Client: Which surface of the target, orotate phosphoribosyltransferase from Streptomyces avermitilis, does this antibody Fv cover?

Target: MDDVRGALLQQIKDKAVVHGKVTLSSGLEADYYVDLRRITLDGEAAPLVGQVLLDLTADLDFDAVGGLTMGADPVAAAMLHAAAARGRRLDAFVVRKAAKAHGLQRRVEGPEIKGRRVLVVEDTSTTGGSPLTAVEAVREAGAEVVGVATIVDRATGAAEKIEAGAGVPYRFAYDKDELGLD

Starting antibody: VH: EVQLVESGGGLVQPGRSLRLSCTASGFTLIFQDISWVRQAPGKGLEWVAEIEGYFKFYHTEYAESVKGRFTISRDDSKSIVYLQMNSLRTEDTALYYCTRFPGEEVGIFPPGDLGKSVWGKGTTVTVSS VL: DIQMTQSPSSVSASVGDRVTITCRASQSVLDWLNWYQQKPGKAPKLLIYAADKLQSGVPSRFSGSGSGTDFTLTISSLQPEDFASYFCQQDDFPPYTFGGGTKVEME

Consultant: The heavy chain covers the target's strands around Thr23 and Tyr33, the neighbouring Asp35 and Arg37, and loops bearing Lys97, Thr126 and Arg154. The light chain meets the target's helix from Gly129 to Glu136, plus Arg107 and Lys161. Numbering is sequential along each chain. All structures and outcomes here are computed rather than measured, and may be mistaken.

Client: Suppose heavy-chain Phe27His/Phe109Leu is introduced. What happens to binding?

Consultant: It is predicted to weaken. Heavy-chain His27 rests against target Ser25, and Leu109 against target Val34 and Arg154, where both phenylalanines make only glancing contact. Heavy-chain Arg100 loses its hydrogen bond to target Ser25, but other bonds form, so the contacts don't readily explain the decline. The starting design stays.

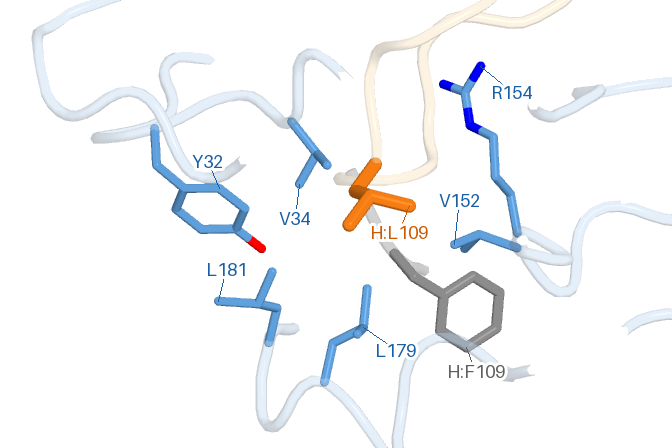
Heavy-chain Phe109Leu near target Tyr32, Val34 and Arg154, with the old binder overlaid on the new pose, the old side chain gray, the new orange and target residues blue. Only one of the repeated predictions is pictured each time, with dashes for its possible hydrogen bonds; the description keeps to bonds found in a majority of the models.

Client: How would you sort heavy-chain Gly107Arg/light-chain Asp31Lys: stronger, weaker or unchanged?

Consultant: Weaker, by prediction. Heavy-chain Arg107 forms salt bridges with target Glu122 and Asp123, but gives up glycine's backbone hydrogen bond to target Arg154. Light-chain Lys31 loses aspartate's salt bridge to target Lys161, as befits a charge reversal. Either replacement could be responsible.

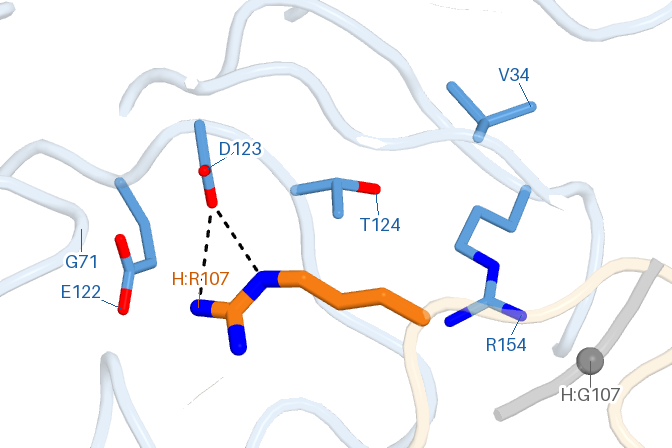
Heavy-chain Gly107Arg near target Glu122, Asp123 and Arg154, with the old binder overlaid on the new pose.

Client: Is the antibody a worse binder after light-chain Phe93Trp/Pro94Tyr?

Consultant: No, it is predicted to bind better, and becomes the best design so far. Light-chain Trp93 keeps phenylalanine's contact with target Arg107 and also reaches Lys97 and Thr133. Where proline has no stable contact, light-chain Tyr94 lies against target Lys97 and Ala98 and bonds backbone to backbone with that lysine. Broader rings and a backbone freed from proline may both help.

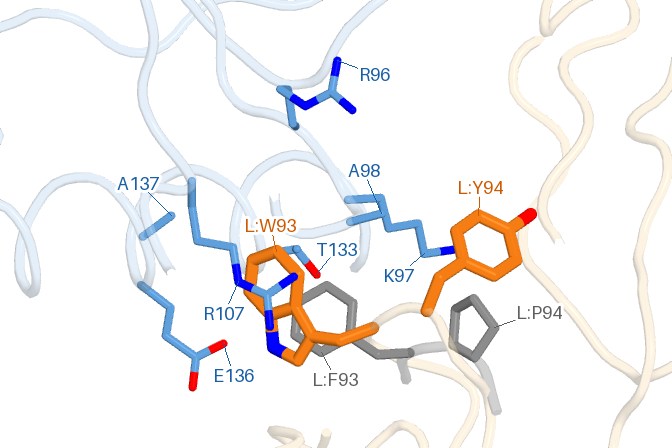
Light-chain Phe93Trp/Pro94Tyr with target Lys97, Ala98, Arg107 and Thr133.

Client: Would the heavy-chain Phe27Pro/Phe55Trp mutant be expected to bind less well than that design?

Consultant: Yes, far weaker binding is predicted. Beforehand, heavy-chain Phe27 grazes target Thr23 to Ser25, and heavy-chain Phe55 sits against target Tyr33 and Asp35. The mutant cannot be placed reliably, so there are no contacts to interpret. Proline might distort its loop, or tryptophan might be too bulky.

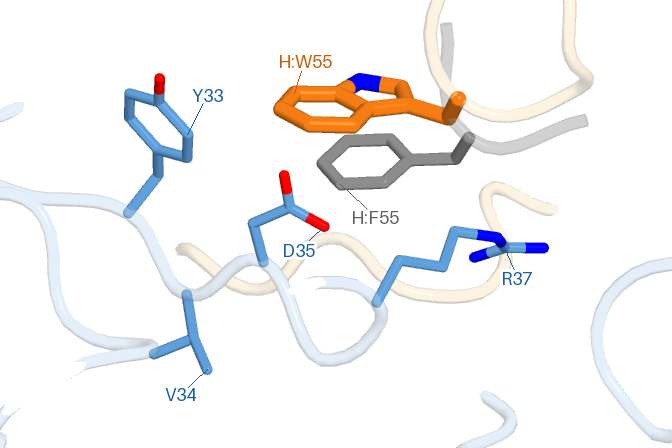
Heavy-chain Phe55Trp with target Tyr33, Asp35 and Arg37.

Client: Should I expect heavy-chain Glu105Leu/Pro111Asn to leave binding intact, or change it?

Consultant: Expect a change for the better, so both carry forward. Heavy-chain residue 105 bonds to target Thr126 and Arg154 through its backbone either way. Heavy-chain Asn111 trades proline's contact with target Thr156 for one with Ala30 and a hydrogen bond to the Glu29 backbone. Heavy-chain Glu104 also gains bonds to target Thr127 and Ser130. These added bonds may explain the gain, though neither replacement is isolated.

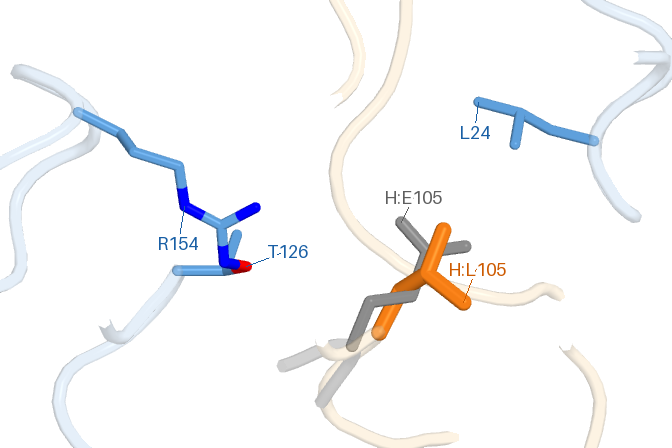
Heavy-chain Glu105Leu with target Leu24, Thr126 and Arg154.

Client: What does heavy-chain Phe55Gln/light-chain Leu30Thr do to affinity?

Consultant: It lowers predicted affinity sharply. Heavy-chain Gln55 gains a backbone bond to target Arg37 but loses the ring's contact with Tyr33, and heavy-chain Tyr54 no longer nestles against target Asp35 and Arg37. Light-chain Thr30 still meets target Leu132 and Glu136. Lost aromatic packing is a plausible cause, though the smaller threonine may contribute.

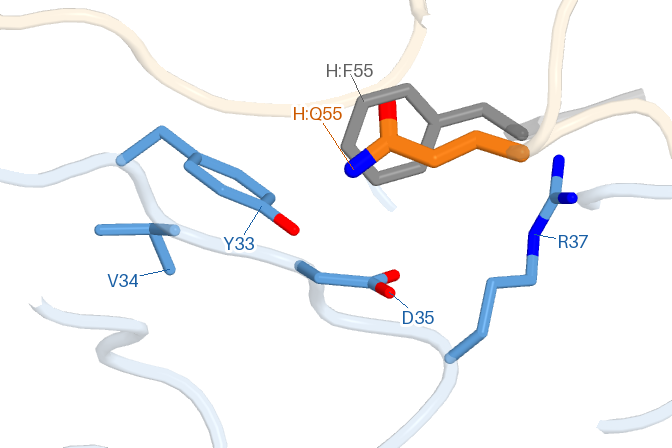
Heavy-chain Phe55Gln with target Tyr33, Asp35 and Arg37.

Client: If heavy-chain Gly115Tyr/light-chain Tyr94Ala goes in, what happens?

Consultant: Binding is expected to weaken. Heavy-chain Tyr115 gains packing and a backbone bond at target Ser25, which glycine only brushes. Light-chain Ala94, however, loses the backbone bond to target Lys97 and most contact with Lys97 and Ala98. That loss probably outweighs the gain.

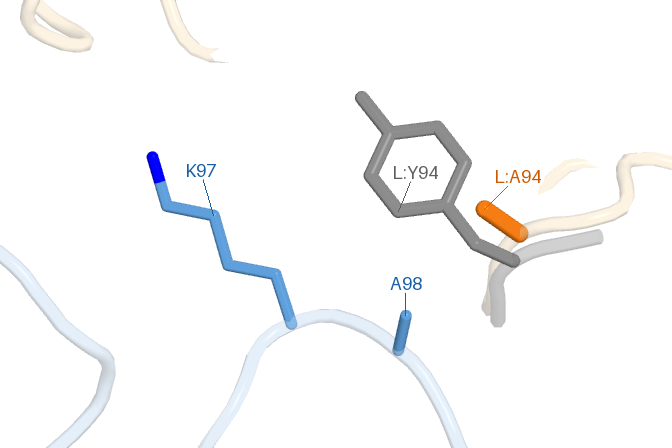
Light-chain Tyr94Ala with target Lys97 and Ala98.

Client: Which bin takes heavy-chain Ile108Thr/light-chain Asp31Glu: stronger, weaker or no change?

Consultant: Weaker, as modelled. Heavy-chain Thr108 keeps isoleucine's backbone bond to target Val34 but no longer reaches Leu36, Thr124 or Val152. Light-chain Glu31 preserves the salt bridge to target Lys161. The likelier cause is therefore a small polar side chain underfilling a largely hydrophobic pocket.

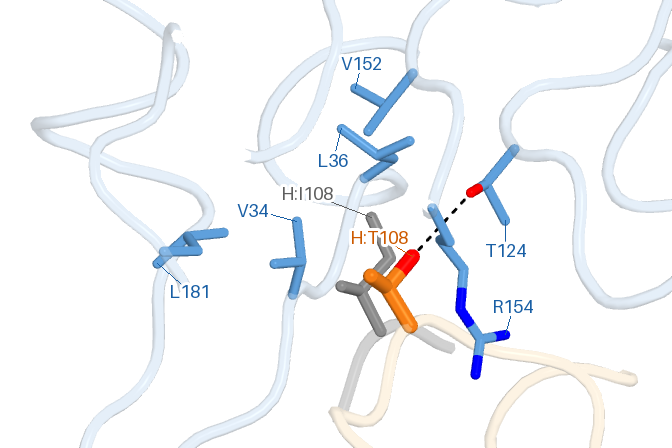
Heavy-chain Ile108Thr with target Val34, Leu36, Thr124 and Val152.

Client: Is the light-chain Ser28Ala mutant worse than the best design so far?

Consultant: Yes, it is computed to bind worse. Alanine lacks the hydroxyl through which serine bonds to target Glu136. Heavy-chain hydrogen bonds shift too, with Glu104 losing those to target Thr127 and Ser130, so the cost may not be purely local.

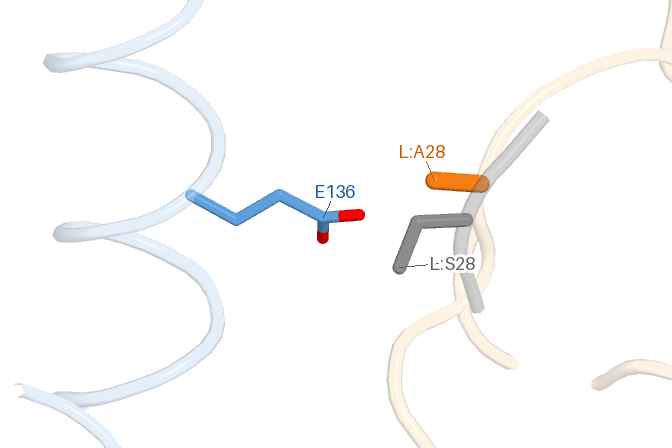
Light-chain Ser28Ala with target Glu136.

Client: Is the light-chain Leu30Val mutant expected to bind less well than the best design so far?

Consultant: Yes, weaker binding is predicted. Both side chains touch target Leu132 and Glu136, so the contacts offer little explanation. Perhaps the shorter, beta-branched valine fits the helix less snugly.

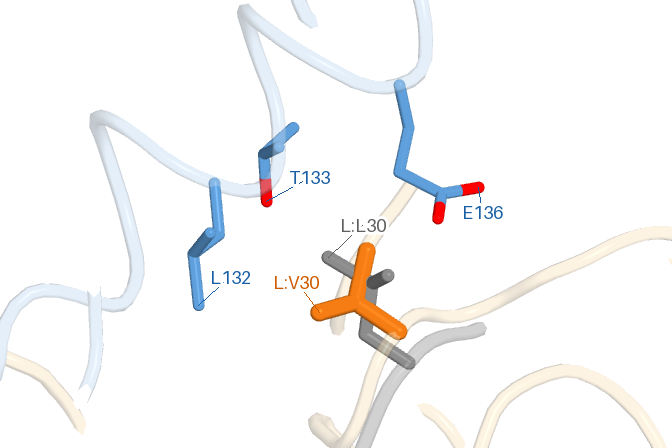
Light-chain Leu30Val with target Leu132, Thr133 and Glu136.

Client: Should heavy-chain Gly26Tyr/Phe31Tyr leave binding intact or change it?

Consultant: The predicted change is much for the worse. Heavy-chain residue 26 only skims the target around Thr23 in either form. Heavy-chain Tyr31 keeps phenylalanine's contacts with target Val22 and Tyr33, and adds a hydrogen bond to the latter. The contacts don't explain the drop; losing glycine's flexibility or burying a hydroxyl might.

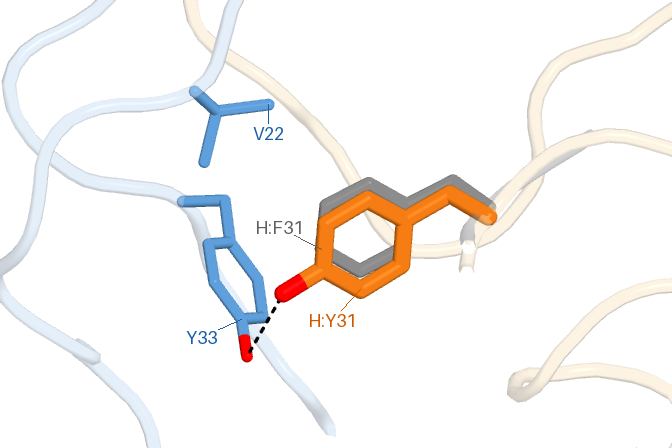
Heavy-chain Phe31Tyr with target Val22 and Tyr33.

Client: How does heavy-chain Arg100Gly affect affinity?

Consultant: It lowers the computed affinity. In the best design so far, this arginine only grazes target Ser25, and glycine makes no lasting contact. With so little direct contact lost, I would infer that arginine helps support the long third heavy-chain loop.

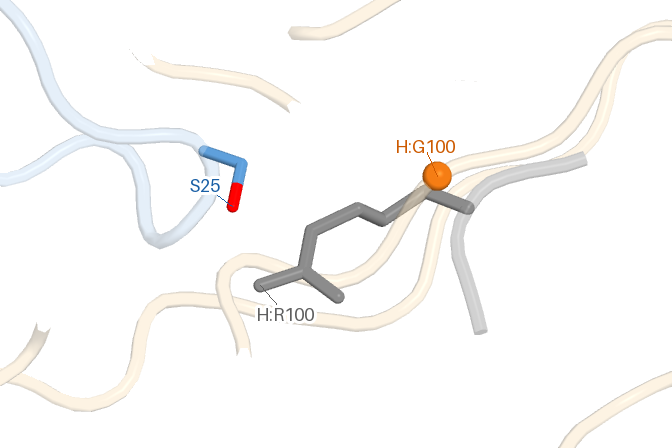
Heavy-chain Arg100Gly with target Ser25.

Client: Suppose light-chain Asp92Ile is introduced. What follows?

Consultant: Binding is predicted to improve, making this the best design so far. Aspartate hydrogen-bonds to target Thr133 but puts a negative charge near target Glu136. Isoleucine rests against that threonine without the charge. Relief from repulsion plausibly outweighs the lost hydrogen bonds, which include the one from light-chain Ser28 to target Glu136.

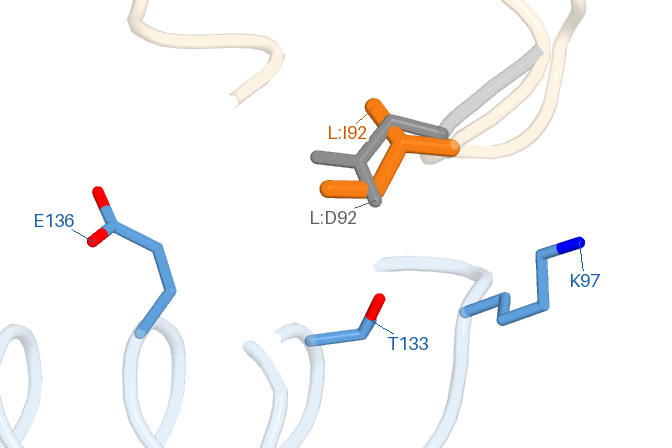
Light-chain Asp92Ile with target Lys97, Thr133 and Glu136.

Client: Is heavy-chain Leu114Tyr stronger, weaker or no change?

Consultant: Essentially no change is predicted, so leucine stays. It touches target Thr126, whereas tyrosine touches Thr127, apparently an even trade along the same loop.

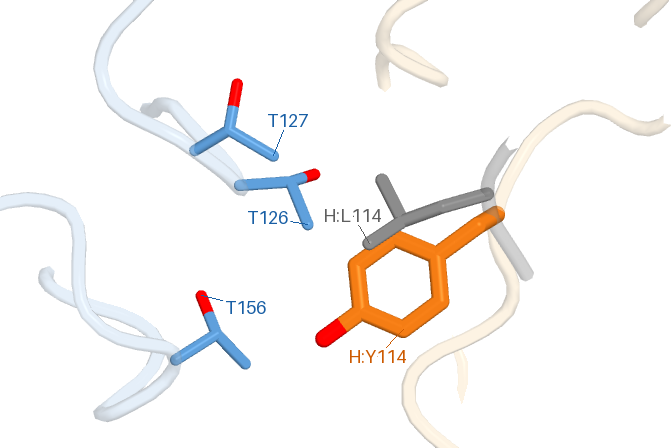
Heavy-chain Leu114Tyr with target Thr126, Thr127 and Thr156.

Client: Does the antibody bind worse after heavy-chain Leu114Val/light-chain Ile92Asp?

Consultant: Yes, in the predictions. Light-chain Asp92 regains its bond to target Thr133 but again sits near the like charge of Glu136, matching its poorer showing earlier. Heavy-chain Val114 loses leucine's contact with target Thr126 and scarcely reaches Thr127, which may add to the cost.

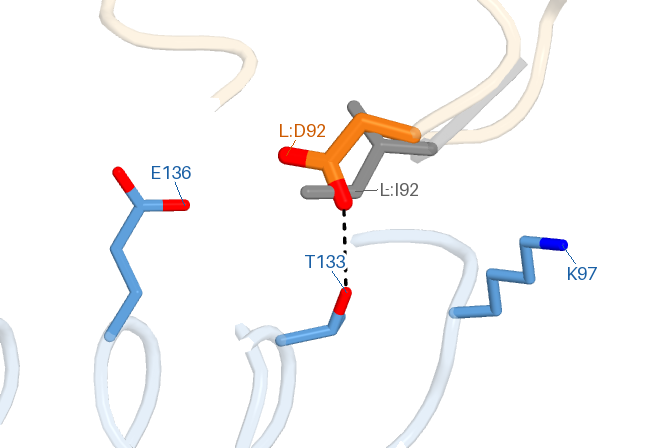
Light-chain Ile92Asp with target Lys97, Thr133 and Glu136.

Client: Would the heavy-chain Phe57Glu/light-chain Trp93Gln mutant be expected to bind less well?

Consultant: Yes, much weaker binding is predicted. Heavy-chain Phe57 lies against target Arg37, Leu41 and Met70, while light-chain Trp93 spans target Lys97, Arg107, Thr133, Glu136 and Ala137. The mutant has no trustworthy modelled arrangement, so I can only infer that flexible polar side chains fail to replace one or both rings.

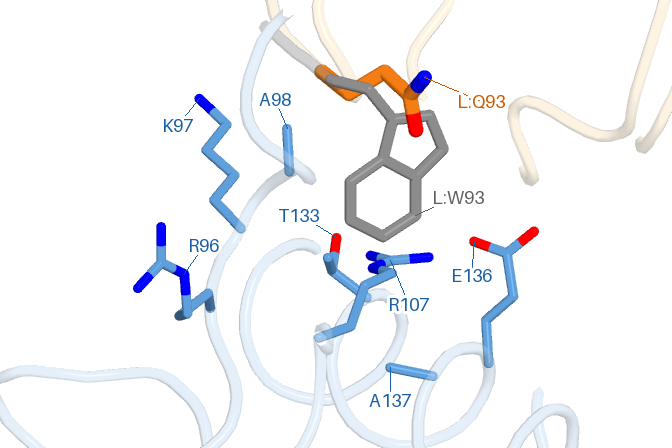
Light-chain Trp93Gln with target Lys97, Arg107, Thr133 and Glu136.

Client: Which design ranks best overall?

Consultant: The one carrying heavy-chain Glu105Leu/Pro111Asn and light-chain Asp92Ile/Phe93Trp/Pro94Tyr. It is predicted to bind far better than the start, with a confidently modelled interface.

Its sequence is: VH: EVQLVESGGGLVQPGRSLRLSCTASGFTLIFQDISWVRQAPGKGLEWVAEIEGYFKFYHTEYAESVKGRFTISRDDSKSIVYLQMNSLRTEDTALYYCTRFPGELVGIFPNGDLGKSVWGKGTTVTVSS VL: DIQMTQSPSSVSASVGDRVTITCRASQSVLDWLNWYQQKPGKAPKLLIYAADKLQSGVPSRFSGSGSGTDFTLTISSLQPEDFASYFCQQDIWYPYTFGGGTKVEME

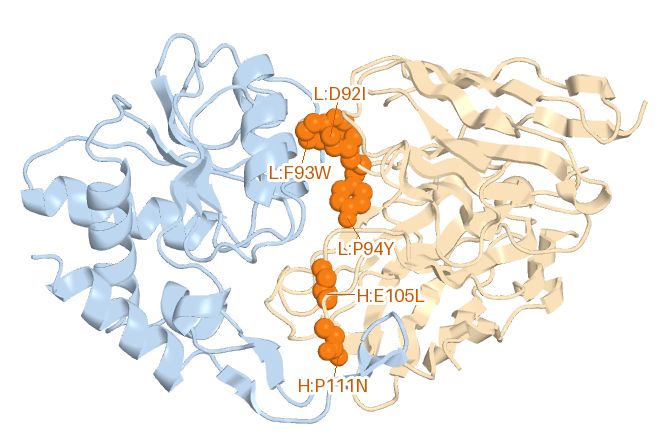
The whole final complex, with the target pale blue, the binder pale orange and side chains that differ from the start as orange spheres.

Client: What does this target want from a binder?

Consultant: On the light chain, the predictions favor an uncharged, hydrophobic residue at 92 against target Thr133, and large aromatics at 93 and 94 around target Lys97. They also favor light-chain Leu30 and Ser28 beside the target helix, and an acidic light-chain residue 31 facing target Lys161.

On the heavy chain, they favor keeping Phe31, Tyr54, Phe55 and Phe57 over the target surface around Tyr33 and Arg37. Heavy-chain Ile108 fills the pocket by target Val34 and Val152, and heavy-chain Glu104 hydrogen-bonds along target Ser125 to Ser130. Heavy-chain Leu105 and Asn111 are favored as a pair, Arg100 is preferred to glycine, and position 114 accepts leucine or tyrosine.

The predictions argue against negative charge near target Glu136, against shrinking well-fitted hydrophobic side chains, and against swapping interface rings for polar groups, though much of that evidence comes from paired replacements. An added hydrogen bond or salt bridge does not by itself ensure better predicted binding.